# Side-chain edits to a minibinder against an alcohol dehydrogenase

The target was an alcohol dehydrogenase from Bacillales.

Target sequence: MKMMNAIQIPGKGEKMRLVDIPVPQPGEGQVHLRVEACGVCNGDSIAISGFAPEYPRIPGHEVIGIVKELGAGSIQWKVGQRVGIGGHGGNNHVTGLTMDGGYAEYMVAFEDRRCCAANVCRRDHL

Starting minibinder: SRFLILFFRKGPLKEKELRKKLKIFEELSDLLESNGIKISEAKPKYDKKGDKYYFDASMVYESEDD

Computed backbone of the complex, before any changes:
């Protein structure tokens, strides 16, 4: 089982911890990203302060990553493509709040994100 | 080795926003250093422009190989 470093909030109101946890696998409509960079936003304080709907939670919603694997039914992106995650919405998930985000070496993301930055950042020349 | 790169957005910030970003940066820095993880970026710099502040820092996580 492949492991990764991640910065995780273990429970409501608990401090961030560095953890060694399994690399997530992409589900249907998801892609598996190797995180190159994750920006810190003031909005990350929502999860950090205990207001995510579920814990444990990995924060971070401003992500640049490389697509490493496609989940079933994923057709919009290709392996090796550099993509960005930004903003919220799409498929009723908020990266870093309702699902694990980019404070980690790897993450999964739905390819059907409505974030314009993600689609713009998919250029191979990045 | 496995890399996790965290960086902060730059920009003109109001004082309250700057304090929040600095607090998060300091918590991450303390967490990584207390776990023996080398941080290869400089400490944050900031200056005031009128009634707004800039926070310009980046943090690169570098882990030792097993």
């Amino acid at each position: 089982m492949k492991m990764m470093n991640a910065i995780q909030i273990p429970g409501k109101g608990e401090k961030m911890r560095l953890v060694d946890i399994p690399v997530p696998q992409p589900g249907e409509g998801q892609v598996h990203l190797r995180v190159e960079a994750c920006g810190v936003c003031n909005g990350d304080s929502i999860a950090i302060s205990g207001f995510a709907p579920e814990y444990p939670r990995i924060p971070g919603h401003e992500v640049i990553g490389i697509v490493k694997e496609l989940g079933a039914g994923s057709i919009q992106w290709k392996v090796g493509q550099r993509v960005g995650i930004g903003g919220h919405g799409g498929n009723n998930h908020v990266t870093g709040l309702t699902m694990d985000g980019g404070y980690a070496e790897y993450m999964v993301a739905f390819e059907d994100r409505r974030c314009c930055a993600a689609n713009v950042c998919r250029r191979d020349h990045l | 080795s496995r890399f996790l790169i965290l960086f902060f957005r730059k920009g003109p910030l109001k004082e309250k926003e700057l304090r929040k970003k600095l607090k998060i940066f300091e918590e991450l820095s303390d967490l990584l250093e207390s776990n023996g993880i080398k941080i290869s970026e400089a400490k944050p710099k900031y200056d005031k422009k009128g009634d707004k502040y800039y926070f310009d820092a980046s943090m690169v996580y570098e882990s030792e190989d097993d």

All structures and binding outcomes described here were predicted by computation, and none was measured.

## 1. F7Y/L31F

F7Y/L31F was predicted to be damaging. In the starting design, which served as the template, Phe7 of the binder's first strand lay against target Ala37 and Cys38 and formed backbone hydrogen bonds with Cys38 and Val40. Leu31, on the binder's first helix, rested on target Ile7, Met16, Arg17 and Leu18. Both edits added bulk, but the variant could not be placed reliably, so its contacts offered no explanation.

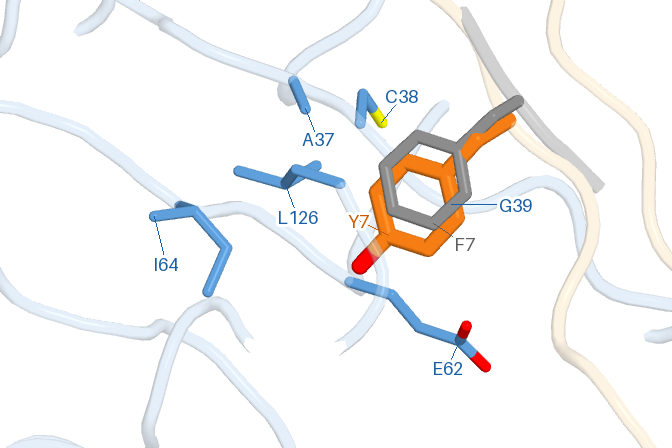
F7Y near target Ala37, Cys38 and Gly39, with the old side chain in gray, the new one in orange and target residues in blue. Here and below, any dashes link polar atoms that lie close in one sampled model; the text goes by what most predictions agree on, which may be fewer bonds.

## 2. R2K/F3L

R2K/F3L was predicted to be tolerated, and the template was unchanged. Near the binder's N-terminus, Arg2 had only grazed target Glu105, and Lys2 made no lasting contact. Leu3 met target Ala104, whereas Phe3 had brushed Val35 and Glu105. Neither original side chain appeared to contribute much in this template.

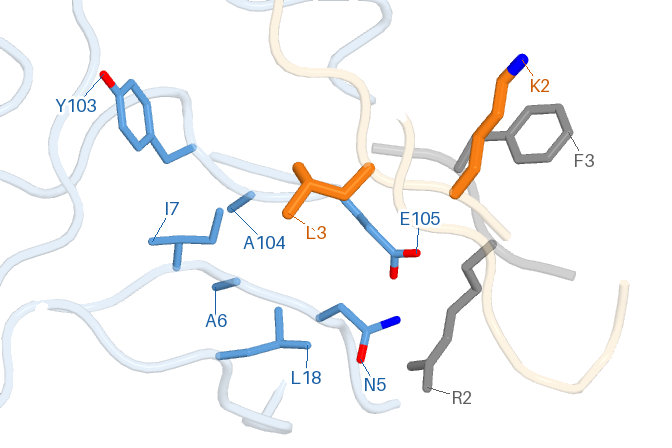
F3L and R2K near target Ala104 and Glu105.

## 3. L4F/S63Q

L4F/S63Q left the score about level and was not adopted. In the first strand, Phe4 kept the leucine's contacts with target Tyr103 and Ala104 and also reached Glu105, suggesting room for a larger hydrophobic group. Gln63, in a binder loop, hydrogen-bonded to target Asn5, although binder Tyr61 stopped packing against that residue.

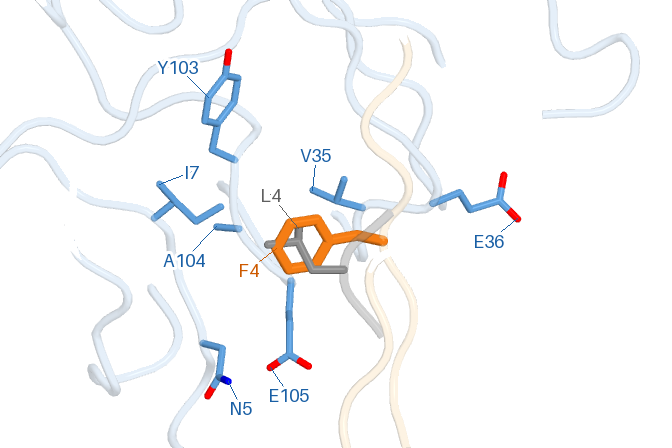
L4F beside target Tyr103, Ala104 and Glu105.

## 4. F8W/R9Q

The prediction for F8W/R9Q was that it would be tolerated, so the template stood. At the end of the first strand, Trp8 lay on target Gly39, whereas Phe8 had covered Val40. Gln9 gave up the arginine's salt bridge with target Glu62, which therefore seemed dispensable, at least alongside Trp8.

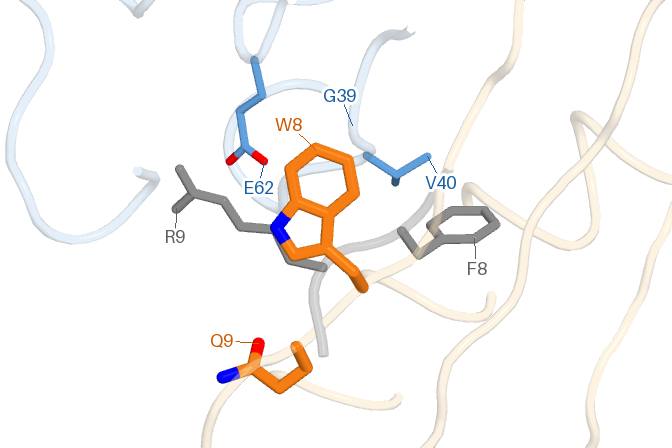
F8W and R9Q with target Gly39, Val40 and Glu62.

## 5. F7Y/L28H/L31F/L32F

F7Y/L28H/L31F/L32F was inferior to the template by the score. It repeated the first variant's edits and added two in the helix, where Leu28 had contacted target Ile7, Met16 and Tyr103, and Leu32 had just reached Ile7. A polar histidine may suit this hydrophobic patch poorly, but no dependable pose emerged to test that idea.

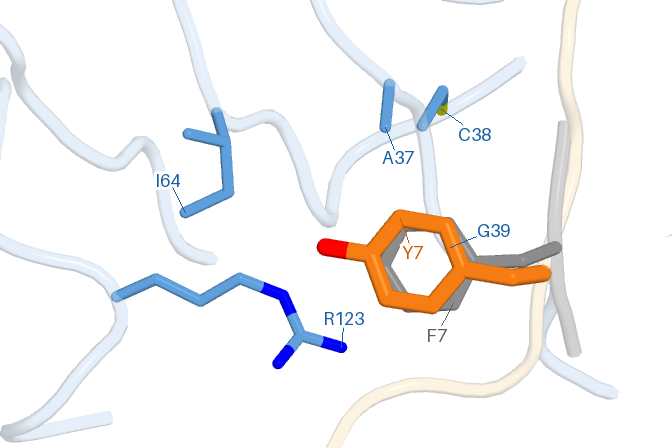
F7Y with target Ala37, Cys38, Gly39 and Arg123.

## 6. L4I/I5R/I37K/D66N

L4I/I5R/I37K/D66N was predicted to be strongly advantageous and became the template. Leu4 had contacted target Tyr103 and Ala104, whereas Ile4 lay against Asn5, Ala6, Ile7 and Ala104. Arg5 retained the isoleucine's packing on target Ala37 and its backbone pairing with Cys38, and added a hydrogen bond to the backbone of Glu36. Elsewhere, binder Lys21 gained a hydrogen bond to the backbone of target Val40.

Of the loop residues, Lys37 only skimmed target Leu18, as isoleucine had, and position 66 remained unengaged. The strand edits were thus the likelier cause, since β-branched isoleucine favors strands and arginine offers both an aliphatic stem and a hydrogen-bonding tip. No variant isolated either edit.

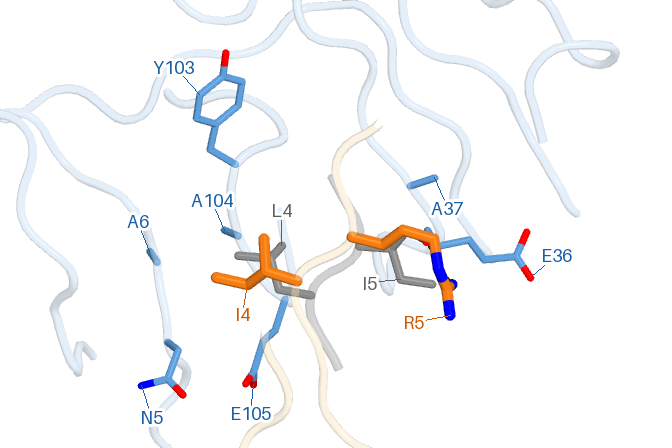
L4I and I5R among target Asn5, Ala6, Glu36, Ala37 and Ala104.

## 7. R2Q/R5K/K10Q/L31K

R2Q/R5K/K10Q/L31K proved far inferior by the score. In the new template, Arg2 formed a salt bridge with target Glu105, which neutral glutamine could not reproduce. R5K shortened the residue bonded to target Glu36, and L31K put a charge where leucine had covered Ile7 and Met16. Binder Lys10 had made no lasting contact. With the variant's pose unresolved, these liabilities remained conjectural.

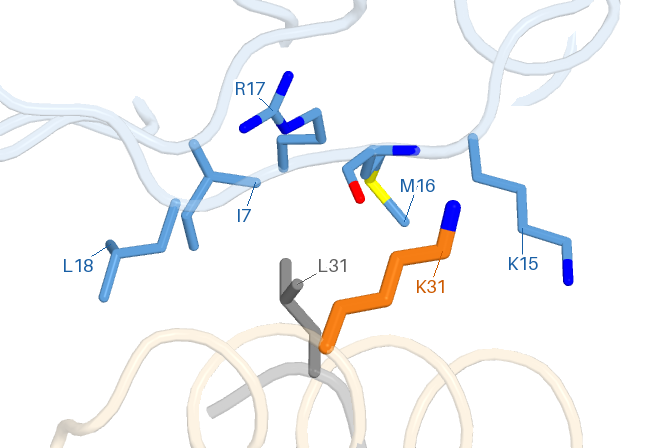
L31K near target Ile7, Met16 and Arg17, with the variant laid onto the template's pose.

## 8. R2K/I24L

R2K/I24L was predicted to be damaging and was set aside. Lys2 still touched target Glu105 but lost the salt bridge. In the helix, Leu24 contacted target Val40 as isoleucine had, and binder Leu28 now reached it too. The lost bridge was a plausible cause, consistent with R2K having been tolerated before that bridge existed, although I24L could not be excluded.

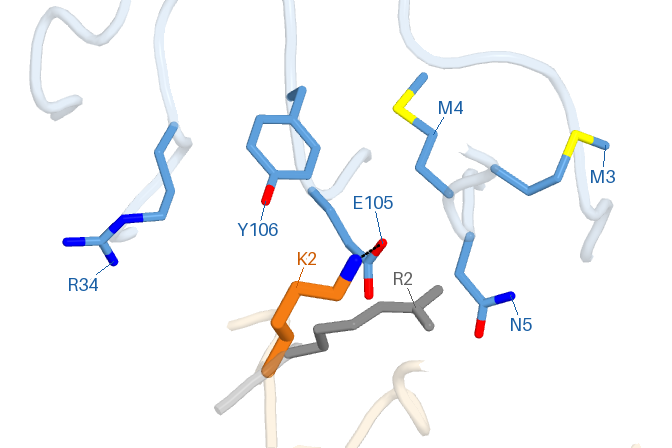
R2K near target Arg34 and Glu105.

## 9. F8R/R9Y/K21I/N35G

By the score, F8R/R9Y/K21I/N35G was greatly inferior to the template. The binder adopted a different pose. Arg8 lost the phenylalanine's contact with target Val40, and Tyr9 exchanged the Glu62 salt bridge for contacts with Ala37 and the Cys38 backbone. In the helix, Ile21 lay on target Ile7 and Tyr103, whereas lysine had engaged Val40 and Asn42, and Gly35 no longer reached Leu18. The new contacts apparently failed to compensate for those lost.

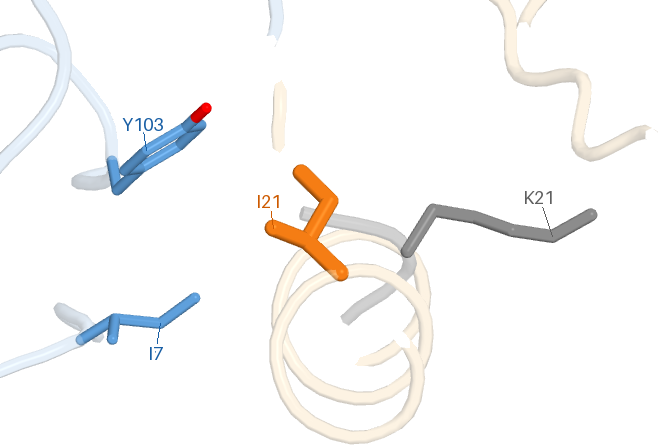
K21I with target Ile7 and Tyr103, with the old binder laid onto the new pose.

## 10. L6P/F7H/K10S/K21Y

L6P/F7H/K10S/K21Y was predicted to be severely damaging. Leu6 had packed against target Val40 and Tyr103, but Pro6 only grazed Cys38 and Val40. His7 kept the backbone bond to target Val40 while losing the bond to Cys38 and the phenylalanine's packing. Tyr21 touched target Cys41 and Asn42 without the lysine's bond to Val40, and position 10 stayed unengaged. Proline lacks an amide hydrogen and distorts strands, so it may have loosened the pairing, as binder Ile4 and Arg5 also lost contacts.

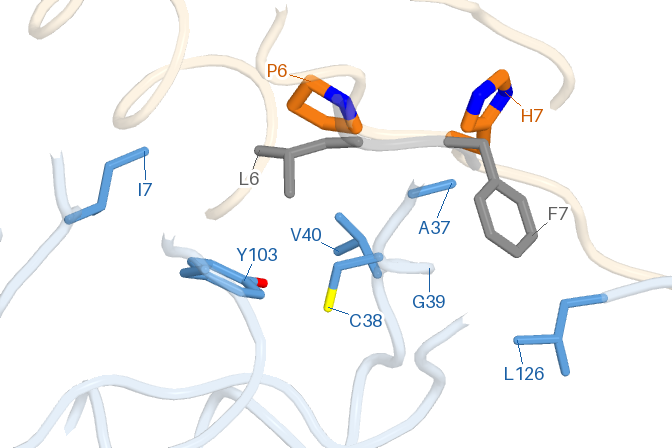
F7H and L6P with target Ala37, Cys38, Val40 and Tyr103.

## 11. L6T/L28V/N35H/Y61F

L6T/L28V/N35H/Y61F was also far inferior by the score. Thr6 lost the leucine's contacts with target Val40 and Tyr103, while Val28 and His35 kept their predecessors' partners. The pose shifted, and Phe61, in the binder's third strand, left target Asn5 and Leu18 for Val35, Glu36 and the Tyr103 loop. Binder Arg2 lost its salt bridge. As with proline, the result suggested that position 6 benefited from leucine's hydrophobic reach.

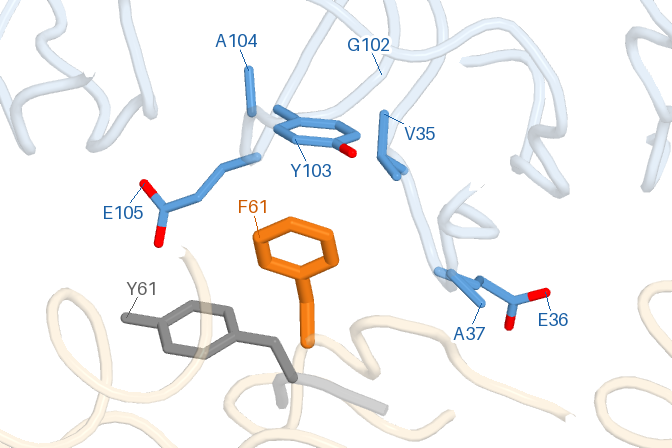
Y61F near target Val35, Glu36 and Tyr103, with the old binder laid onto the new pose.

## 12. I4N/L28I

The prediction for I4N/L28I was that it would be highly damaging. Asn4 touched only target Glu105, abandoning Asn5, Ala6, Ile7 and Ala104. Ile28 kept target Met16 and Tyr103 but lost Ile7. Both edits therefore withdrew packing from target Ile7, and a polar amide was probably a poor substitute at a site that had accepted three hydrophobic residues.

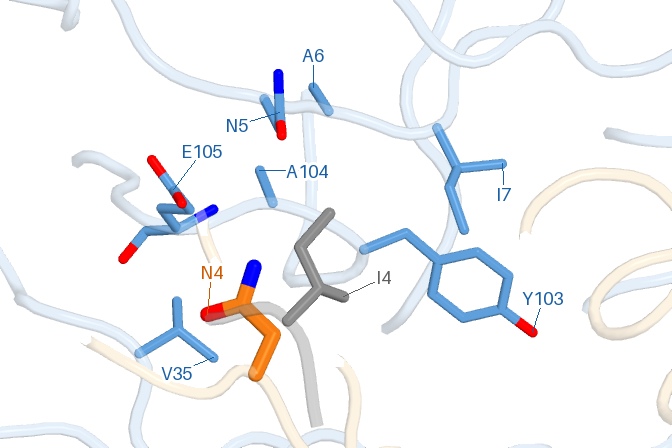
I4N among target Asn5, Ile7, Ala104 and Glu105.

## 13. G11E/D30N

G11E/D30N was superior by the score and was carried forward as the template. Neither loop position 11 nor helix position 30 made steady contact with the target, before or after. Binder Lys21 gained packing on target Cys41 and lost its hydrogen bond to the Val40 backbone. These contacts did not explain the improvement, which may have been indirect.

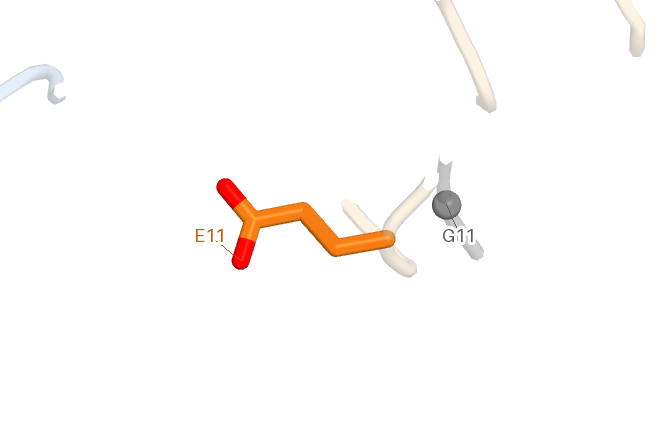
G11E, with no target residue close enough to be drawn.

## 14. R5N/F7Y/L28Y/S63I

R5N/F7Y/L28Y/S63I was predicted to be very damaging, despite several added hydrogen bonds. Binder Asn5 kept the arginine's partners and gained backbone pairing with target Glu36. Tyr7 bonded to the backbone of target Glu62 but left Arg123 and Leu126, while Tyr28 bonded to Asp44. Ile63 lost the serine's bond to target Asn5. The pose shifted and binder Arg2 lost its salt bridge, so the new bonds may have come at the expense of the overall fit.

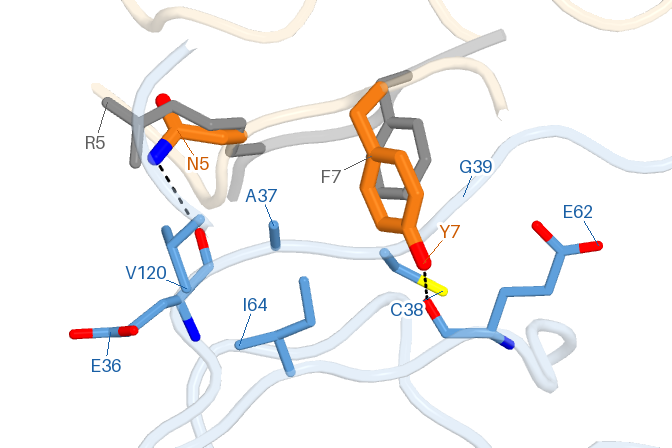
F7Y and R5N with target Glu36, Ala37, Cys38 and Glu62.

## 15. R5W/E17Y/L31Q/N35L

R5W/E17Y/L31Q/N35L was much inferior to the template by the score. Tryptophan replaced the arginine bonded to target Glu36, and polar glutamine replaced the leucine covering Ile7 and Met16. The other helix edits altered Glu17, which had a backbone hydrogen bond with target Asn42, and Asn35, which had rested on Leu18. No credible complex was obtained, leaving the cause open.

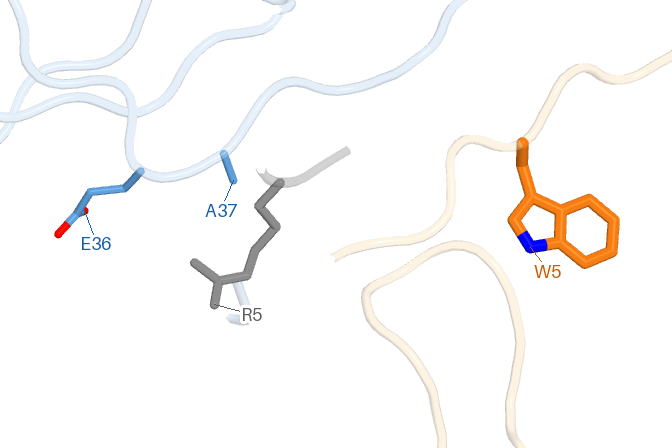
R5W near target Glu36 and Ala37, with the variant laid onto the template's pose.

## 16. R9K/L13F/I24G/L31P

R9K/L13F/I24G/L31P was predicted to be severely damaging. In the loop, Arg9 had paired with target Glu62 while lying near the like charge of Arg123, and Leu13 had brushed Asn42. I24G removed the side chain covering target Val40 and Ile48, and L31P replaced the leucine on Ile7, Met16 and Arg17. Glycine and proline both destabilize helices and may have disrupted this one, although the variant's position was too uncertain to tell.

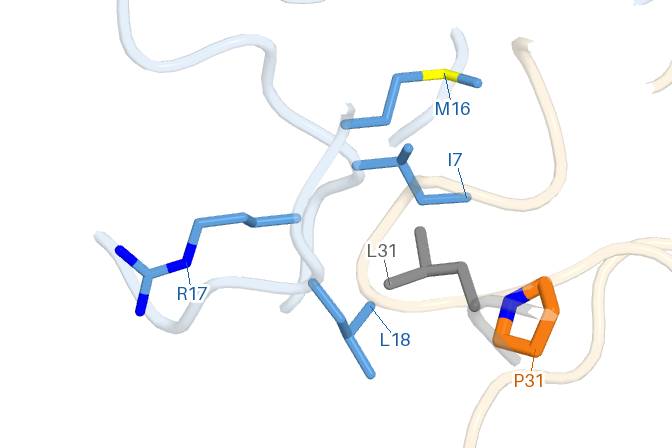
L31P near target Ile7, Met16 and Arg17, with the variant laid onto the template's pose.

## What the predictions favored

The best design combined L4I/I5R/I37K/D66N with G11E/D30N. It was far superior to the start by the score, and its interface was predicted with confidence.

Final sequence: SRFIRLFFRKEPLKEKELRKKLKIFEELSNLLESNGKKISEAKPKYDKKGDKYYFDASMVYESEDN

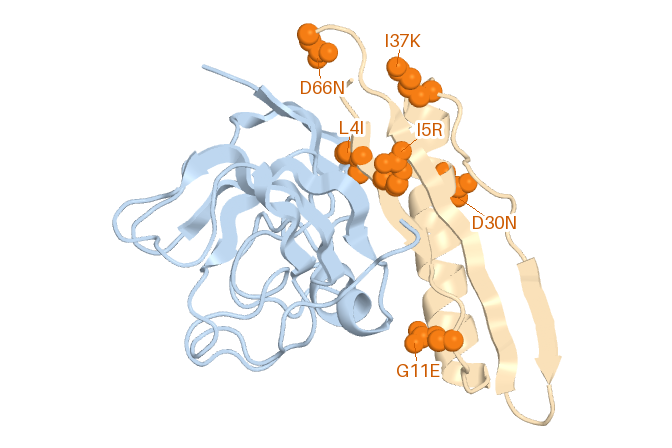
The final complex, with the target in pale blue, the binder in pale orange and side chains that differ from the start as orange spheres.

Because every variant carried several edits, individual preferences remained inferences. The predictions favored a binder strand paired with the backbone of target Cys38 and Val40. Along it, they favored a hydrophobic residue at position 4, isoleucine in the best design, together with Arg5 bonded to target Glu36, Leu6 on Tyr103 and Phe7 over Ala37 to Gly39. Just before the strand, Arg2 supplied a salt bridge to target Glu105, whereas Arg9's bridge to Glu62 appeared less important.

On the helix, the predictions favored aliphatic side chains, with Ile24 on target Val40 and Ile48, and Leu28 and Leu31 on the patch around Ile7 and Met16. Lys21 near target Asn42 was also best retained. They argued against proline or glycine in these contacting segments, polar residues at binder positions 4, 6, 28 and 31, replacement of Phe7 or Leu31, and extra hydrogen bonds gained by displacing the binder.